Editing a minibinder against a bacterial ubiquitin-like domain, one mutant at a time

The target is a ubiquitin-like domain-containing protein from bacteria, and the binder is a small designed protein.

Target sequence: MNQHQHDSQNKMHLTILVDGIPKEEDFVSNLKVEEVIKMLLPPGEKQNWEKYILSDRENKLDTSKSLEDNGVKENDVLSLTQKDGGGGHLDF
Starting binder sequence: MARANFKPLTEEELRKDLEENYKTKEEIEEQFIKSAQRLLKAINNASDYLKEMIENGESIETIITYLEAFEVHANIYIRRLERFSRLAELFDEQ

The predicted pose of the binder on its target:
């Protein structure tokens, strides 16, 4: 066996700021954003995941789509922020 | 990486948000204050985090990388504050 090729695992390394605190994790690229949000929340807050927005730079991600389908790239800076309680359909 | 990191909402989008979600100007002002408080929380956390990085002797590159990430993070809050300011102005025009 003379091959040392590394298989891509369709993972990306991300830094996600939560209330200004960076969290670094590897995520499977086809993981849905809803699941990413739940993973970032403490156990007592996971049921409130819908109150949160995950943003890539300043663009709100679609929670029904994967990181990859939202166009998230390796080493992007993401932010997890709580919704402001308005209608919530605005970009960012 | 373009510097077009801010996408202001159109007047049509703002008027729709206003019509659907806010009955009083006080509601808009309450959301502004909530967003400002969340930004303040993030700033306070960033201050503590930066202090810890300096005390731990983190590299210059690590500190700069964090500060650049925090700038992006803070801009999300700033855009929300700007949105609420515009909503309040549109509310006054009705």
């Amino acid at each position: 066996m003379n091959q040392h090729q590394h298989d891509s695992q369709n993972k990306m390394h991300l830094t996600i700021l939560v209330d200004g605190i960076p969290k670094e994790e590897d995520f499977v690229s086809n993981l849905k954003v809803e699941e990413v949000i739940k993973m970032l929340l403490p156990p007592g807050e996971k049921q409130n995941w819908e109150k949160y927005i995950l943003s890539d730079r300043e663009n709100k991600l679609d929670t029904s789509k994967s990181l990859e389908d939202n166009g998230v790239k390796e080493n992007d800076v993401l932010s997890l922020t709580q919704k402001d309680g308005g209608g919530g359909h605005l970009d960012f | 990486m373009a510097r077009a990191n801010f996408k202001p909402l159109t007047e049509e989008e703002l008027r729709k948000d206003l019509e659907e979600n806010y009955k009083t100007k006080e509601e808009i002002e309450e959301q502004f204050i909530k967003s400002a408080q969340r930004l303040l929380k993030a700033i306070n956390n960033a201050s503590d985090y930066l202090k810890e990085m300096i005390e731990n002797g983190e590299s210059i590159e690590t500190i700069i990388t964090y500060l650049e990430a925090f700038e992006v993070h803070a801009n999300i809050y700033i855009r929300r504050l700007e949105r609420f300011s515009r909503l309040a102005e549109l509310f006054d025009e009705q």

Every structure here is a computer model and every binding effect a prediction scored from such models; nothing has been measured.

What happens if the binder changes I to T at position 76 and F to Y at position 84, both on helix 3? In the starting design, the current lead, I76 grazes the target's S55, R57, S79 and T81, while F84 lies against the target's D84. This mutant is predicted to bind far worse, so the lead stays. Y84 does gain an H-bond to the target's D84, and T76 still rests on T81, but R38 loses its H-bond to the backbone of K83. One possible reason is that threonine, smaller and more polar than isoleucine, suits position 76 less well, though the two edits can't be separated.

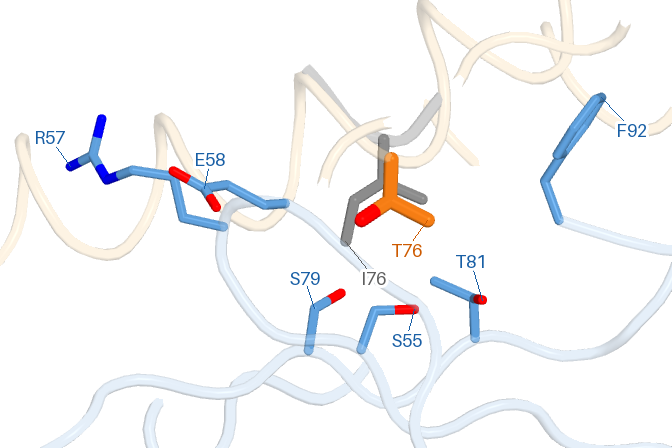
The I to T edit at binder position 76, with the old side chain gray, the new one orange and target residues S55, R57, E58, S79, T81 and F92 blue. Here and below, any dashes link polar atoms that lie close in one sampled model; the description keeps to bonds found in a majority of the models.

Now take two helix residues with polar groups: Y to F at position 49 and R to M at position 80. Y49 sits against the target's P22. R80 H-bonds to T81 and to the backbone of Q82, and also rests on F92. Can the binder do without those polar groups? The mutant ranks worse, and neither edit is kept. F49 holds on to P22, but M80 makes only glancing contacts around T81 to D84. Methionine can't replace arginine's H-bonds, which probably contributes to the loss.

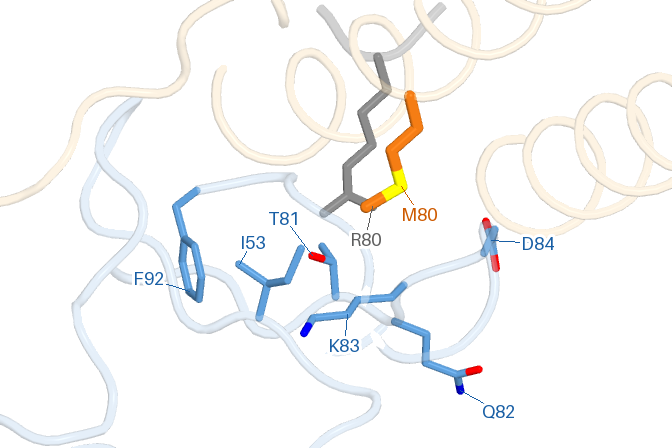
The R to M edit at binder position 80, near target residues I53, T81, Q82, K83, D84 and F92.

What about four edits at once: Q to D at position 31, S to V at position 35, E to K at position 55 and T to E at position 62? Q31, on helix 2, touches the target's G85, and S35 just reaches D84. Positions 55 and 62 have no steady contact with the target. This mutant ranks better, and all four edits carry forward into a new current lead. The contacts don't explain why: D31 still touches G85, V35 makes no steady contact, and two contacts elsewhere disappear. Credit belongs to the group, not to any one edit.

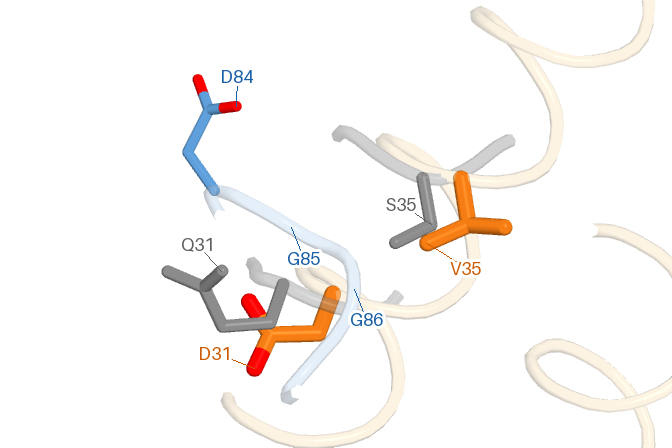
The Q to D edit at position 31 and the S to V edit at position 35, near target residues D84, G85 and G86.

Next come D to N at position 17, Y to L at position 66, A to S at position 69 and Y to R at position 77. D17 only brushes the target's L90. Y66 H-bonds to the backbone of G20 and rests on P22, A69 touches L17, and Y77 lies on T81. Does the interface tolerate all this? The edits are predicted to be strongly deleterious, and the lead stands. The model can't place the mutant reliably, so no new contacts can be read. Leucine can't make the H-bond that Y66 made, which may be part of the problem.

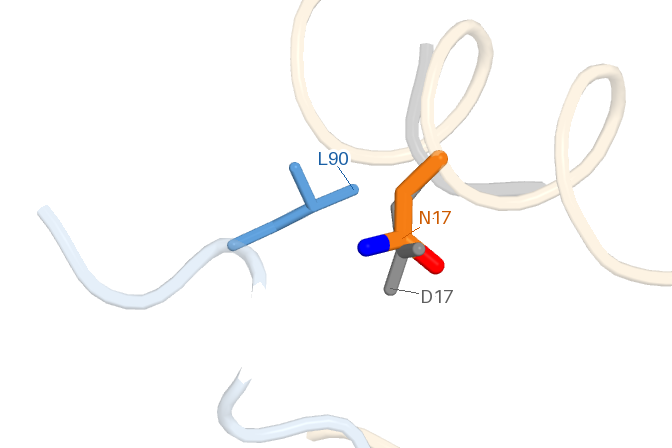
The D to N edit at position 17, with the mutant laid onto the earlier design's pose, near target residue L90.

Would a shorter list fare differently, with A to V at position 69 and Y to R at position 77? The old residues again touch the target's L17 and T81. This pair also ranks far worse and is dropped, and again the model gives no trustworthy placement. Arginine replaces a neutral aromatic ring with a flexible charged chain, a plausible handicap at position 77, but the valine edit may share the blame.

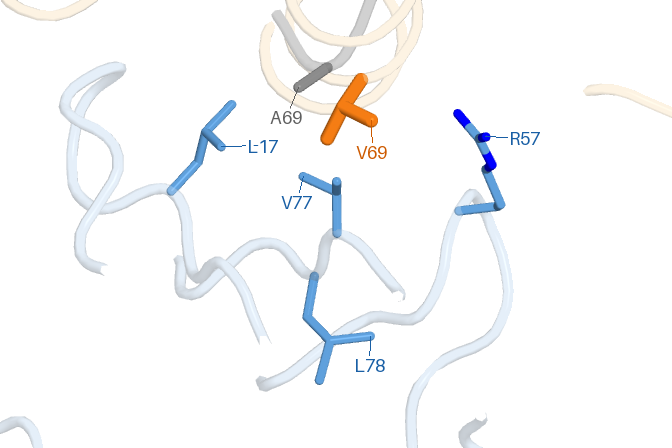
The A to V edit at position 69, near target residues L17, R57, V77 and L78.

Consider A to V at position 2, N to Y at position 45, F to R at position 70 and R to E at position 83. A2 has no steady contact. N45 H-bonds to the backbone of the target's D19 and touches I21, F70 covers L17 and G20, and R83 forms a salt bridge with D91. How does the mutant do? Far worse, by prediction, so nothing is kept. Its position on the target is too uncertain to list contacts. Glutamate at position 83 would face D91 with a like charge, one likely source of trouble among several.

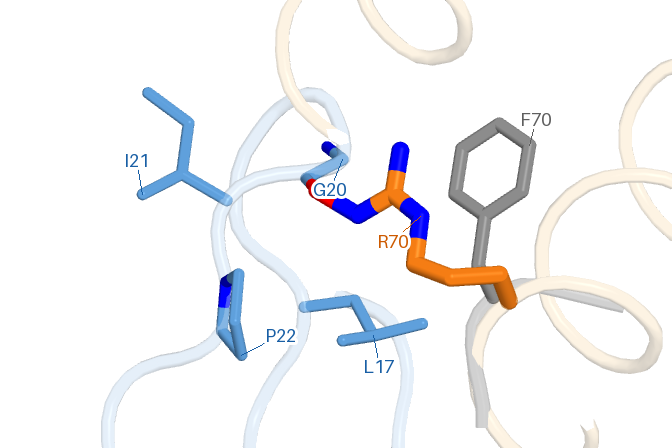
The F to R edit at position 70, near target residues L17, G20, I21 and P22.

Can new contacts make up for old ones? Here the edits are R to Y at position 38, A to K at position 42, R to Y at position 79 and F to D at position 84. R38 H-bonds to the target's Q82 and forms a salt bridge with D84, A42 touches D19, R79 pairs with E58, and F84 grazes G85. The mutant is predicted to bind far worse, and the lead is unchanged. K42 does win a salt bridge with D19, but Y38 now rests on G85 and Y79 on F92. Tyrosine is neutral, so neither can restore the lost salt bridges, which may outweigh the one gained.

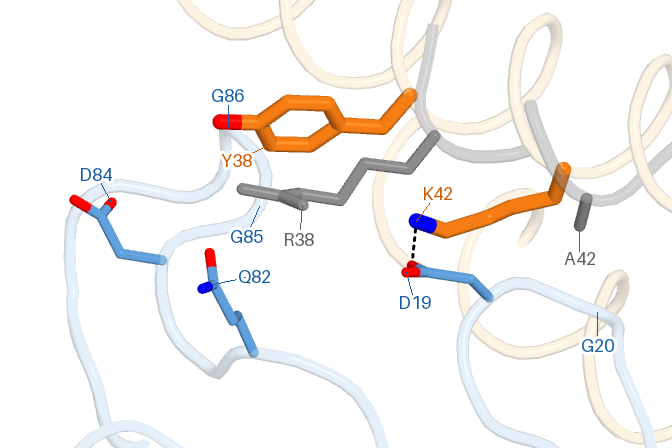
The R to Y edit at position 38 and the A to K edit at position 42, near target residues D19, G20, Q82, D84, G85 and G86.

Suppose A becomes G at position 42, H becomes R at position 73, N becomes D at position 75 and I becomes Q at position 76. A42 touches the target's D19. H73 is busy, resting on L17 and S79 and H-bonding to S79 and to the backbone of G20. N75 skims E58, and I76 skims S55, R57 and S79. Is there room for this? The mutant ranks far worse and is set aside, with no dependable pose to inspect. Arginine is larger than histidine and may not fit the same crowded spot, but the other edits could matter as much.

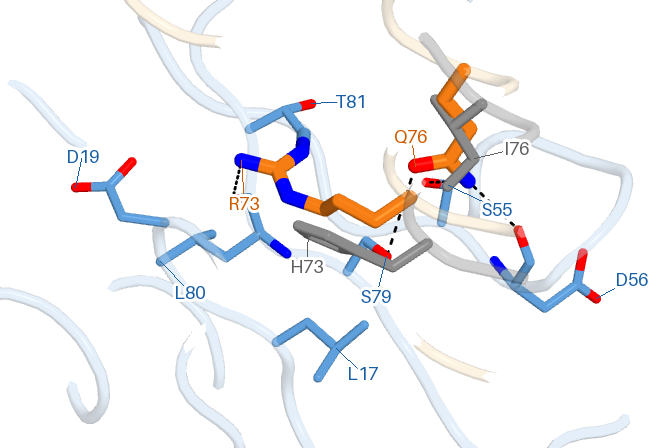
The H to R edit at position 73 and the I to Q edit at position 76, near target residues L17, D19, S55, D56, S79, L80 and T81.

What follows from K to E at position 34, V to F at position 35, F to L at position 70 and R to L at position 79? K34 and V35 have no steady contact, F70 covers the target's L17 and G20, and R79 pairs with E58. Predicted binding drops sharply, and the lead holds. The whole pose shifts. F35 now reaches D84 and L70 keeps L17, but L79 touches nothing steadily and R38 loses its salt bridge with D84. Uncharged leucine can't pair with E58, a likely part of the cost.

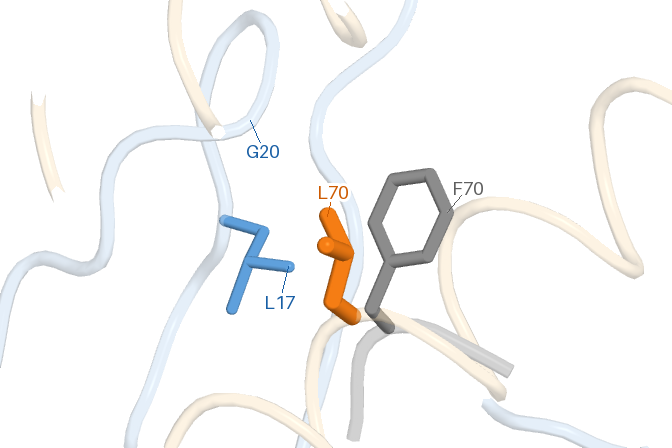
The F to L edit at position 70, near target residues L17 and G20.

Does a bigger greasy side chain help at position 69? This mutant combines A to L there with A to L at position 36, which has no steady contact. A69 touches the target's L17. The pair ranks far worse and is discarded, even though L69 reaches both L17 and V77, Y49 gains I21 and R80 gains a salt bridge with D84. Meanwhile F70 lets go of L17 and R79 loses its salt bridge with E58. Perhaps the larger leucine crowds its neighbors.

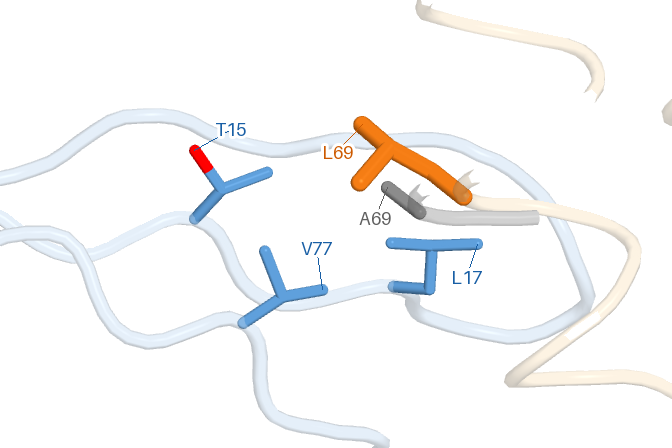
The A to L edit at position 69, near target residues T15, L17 and V77.

And if position 69 goes from A to I, alongside V to L at position 35? A69 starts on the target's L17, and V35 has no steady contact. This mutant is predicted to bind worse, though not drastically so, and the lead remains. I69 touches L17 and V77, but the pose shifts: R38 swaps its salt bridge with D84 for one with D19, and F70 loses L17. Isoleucine's extra bulk may again be what pushes things out of place.

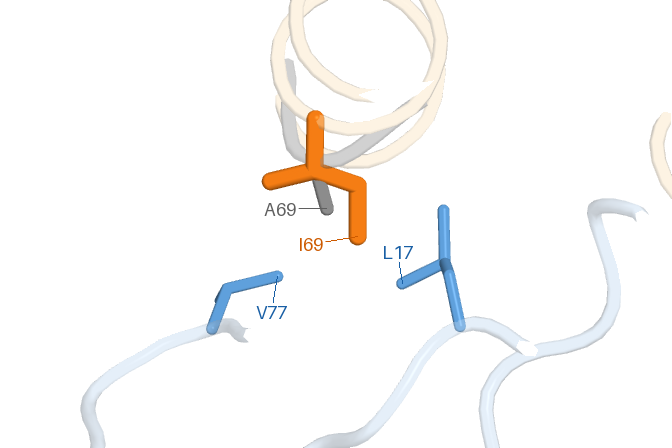
The A to I edit at position 69, near target residues L17 and V77.

Next, K to R at position 7, A to V at position 42, Y to F at position 77 and R to L at position 80. K7 grazes the target's F92, A42 touches D19, Y77 lies on T81, and R80 H-bonds to T81. Which way does this go? It ranks far worse, and the lead is kept. V42 and F77 hold their old contacts, and F6 picks up I53, but L80 only brushes Q82 and F70 loses both L17 and G20 as the pose shifts. Leucine can't H-bond as arginine does, a probable contributor.

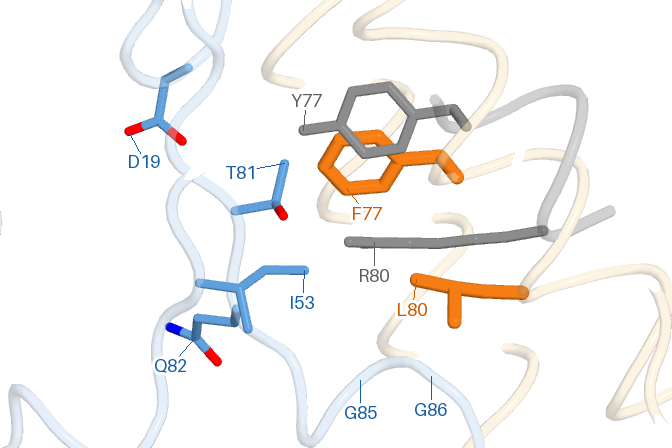
The R to L edit at position 80 and the Y to F edit at position 77, near target residues D19, I53, T81, Q82, G85 and G86.

How much do two polar groups matter if the side chains stay large? The edits are K to L at position 41 and Y to F at position 66. K41 forms a salt bridge with the target's D19; Y66 H-bonds to the backbone of G20 and rests on P22. The mutant ranks worse, so both are rejected. L41 still touches D19 and F66 still touches P22, while R38 gains a salt bridge with D19 and Y49 gains I21. What goes missing is K41's charge and Y66's H-bond, and their loss is the likeliest explanation.

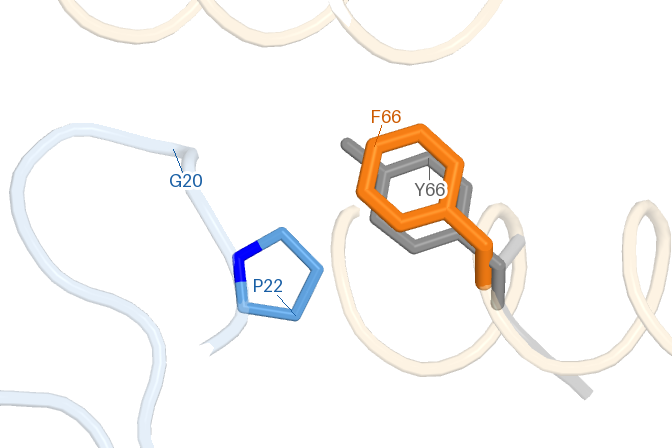
The Y to F edit at position 66, near target residues G20 and P22.

Could a lysine do better than N45? This mutant has N to K at position 45 and M to I at position 1, where M1 has no steady contact. N45 H-bonds to the backbone of the target's D19 and touches I21. The prediction is far worse, and the lead stays put. On paper K45 looks busy, with a salt bridge to D19 and contact with I21, and Y49 and R38 each gain a contact too. But N45's H-bond is gone and K41 no longer rests on D19. Two lysines may be competing for one acid.

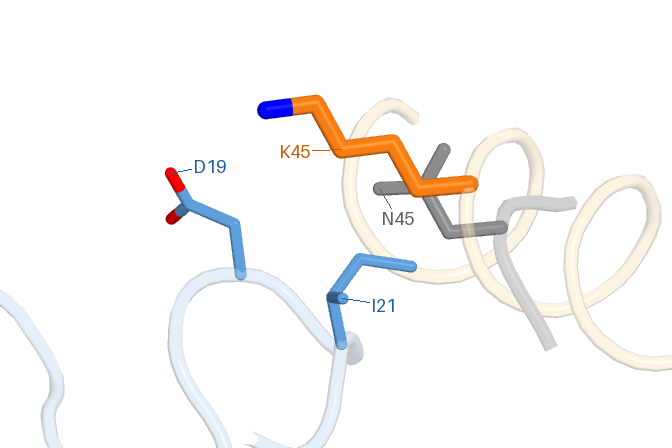
The N to K edit at position 45, near target residues D19 and I21.

Try E to A at position 20, D to Y at position 31, R to K at position 38 and Y to D at position 49. E20 has no steady contact, D31 touches the target's G85, R38 H-bonds to Q82 and pairs with D84, and Y49 rests on P22. What is the verdict? Strongly deleterious, by prediction, and no edit is carried forward. The mutant's placement is too unsure to interpret. Aspartate at position 49 sets a charge where an aromatic ring met a proline, which may hurt.

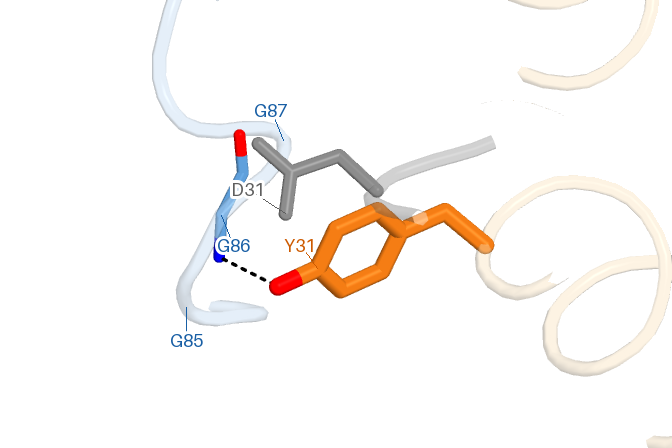
The D to Y edit at position 31, near target residues G85, G86 and G87.

What if F becomes Y at position 6, E becomes K at position 20, Y becomes A at position 77 and R becomes Q at position 79? F6 and R79 both touch the target's E58, R79 with a salt bridge. Y77 lies on T81, and E20 has no steady contact. This one ranks far worse, leaving the lead as it was, and its pose can't be trusted. Glutamine is polar but uncharged, so it can't keep the salt bridge, and alanine offers little in place of a ring; either could contribute.

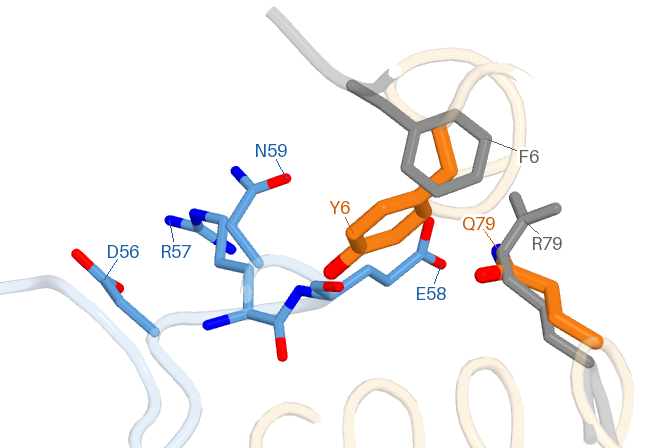
The F to Y edit at position 6 and the R to Q edit at position 79, with the mutant laid onto the earlier design's pose, near target residues D56, R57, E58 and N59.

Another set joins A to R at position 4, A to S at position 69, I to M at position 76 and R to N at position 79. A4 brushes the target's N59, A69 touches L17, I76 skims S55, R57 and S79, and R79 pairs with E58. Does the longer M76 find more to hold? It does, resting on S55 and T81, yet the mutant is predicted to bind far worse and the lead survives. S69 moves to V77, F70 loses L17, and R4 barely reaches E58. N79, short and uncharged, touches nothing steadily, a likely part of the loss.

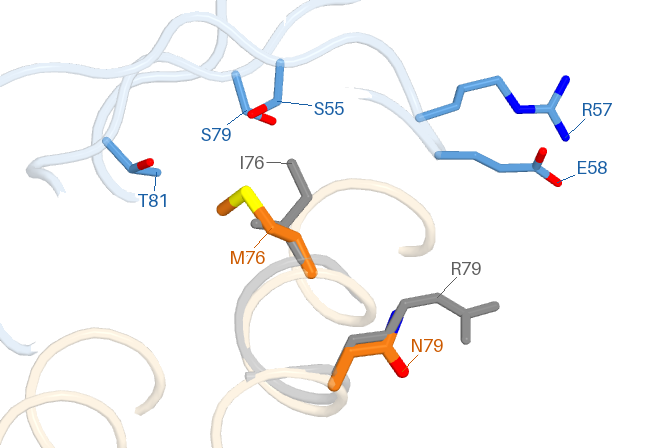
The I to M edit at position 76 and the R to N edit at position 79, near target residues S55, R57, E58, S79 and T81.

Can edits away from the target matter? Here M becomes L at position 1 and I becomes L at position 64, neither of which has a steady contact. The mutant ranks better, and both edits carry forward into a new current lead. The edited residues still touch nothing steadily; the one recorded gain is I76 resting on the target's E58. That is thin evidence, and the contacts don't really account for the improvement.

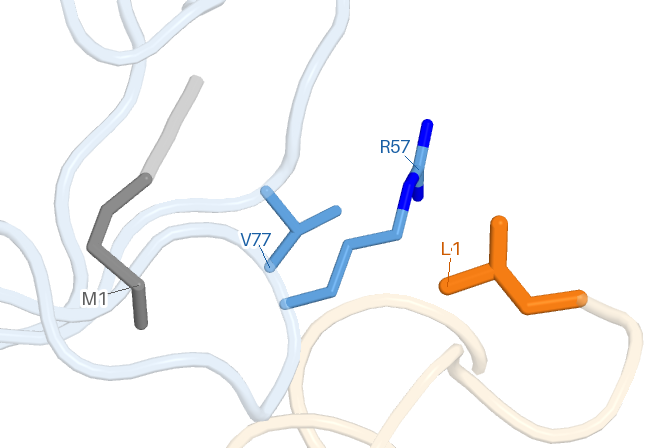
The M to L edit at position 1, with the old binder laid onto the new pose, near target residues R57 and V77.

Finally, D to E at position 31, K to D at position 34, K to L at position 41 and Y to N at position 66. D31 touches the target's G85, K34 rests on D84, K41 pairs with D19, and Y66 H-bonds to the backbone of G20 and sits on P22. Where does it land? Far worse, by prediction, so the lead keeps its place, and the model offers no reliable pose. Putting an acid at position 34, near the target's own D84, invites repulsion, one plausible reason among four edits.

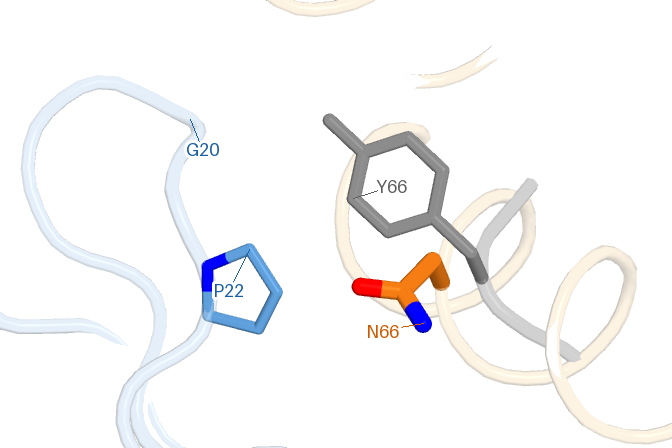
The Y to N edit at position 66, with the mutant laid onto the earlier design's pose, near target residues G20 and P22.

The best design overall is therefore the lead that carries six edits: Q to D at position 31, S to V at position 35, E to K at position 55, T to E at position 62, M to L at position 1 and I to L at position 64.

Final binder sequence: LARANFKPLTEEELRKDLEENYKTKEEIEEDFIKVAQRLLKAINNASDYLKEMIKNGESIEEILTYLEAFEVHANIYIRRLERFSRLAELFDEQ

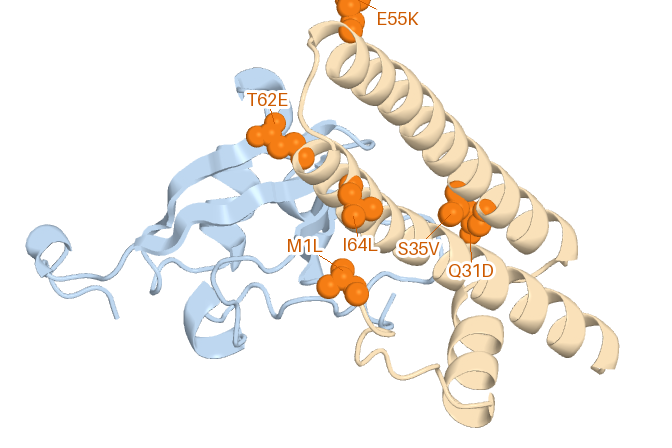
The whole final complex, with the target pale blue, the binder pale orange and the side chains that differ from the start shown as orange spheres.

What does this target want from a binder? The predictions favor positive side chains facing its acids: K41 near D19, R38 near D84 and R79 near E58. Every replacement tried at these positions sits in a mutant that ranks worse, including the swap of R38 for lysine, so charge alone may not be enough at position 38. R80 is best left as arginine, since both uncharged replacements lose its H-bonds. An acid at position 34 looks unwise.

Around L17, G20 and P22, the predictions favor keeping A69 small, F70 and Y49 aromatic, and H73 and Y66 able to H-bond. Larger residues at position 69 gain contacts in some models yet still rank worse, and serine fares no better. N45 seems to suit its place beside D19, A42 is best left alone, and Y77 and I76 have no successful replacement so far.

These lessons carry a common doubt: every mutant combines edits, so no single position is proven responsible. Two habits still seem sound. Don't judge an edit by the contacts it adds, because several mutants gain salt bridges or packing and still rank worse. And don't ignore positions away from the target, because both predicted improvements include edits there, even though the contacts don't show how they help.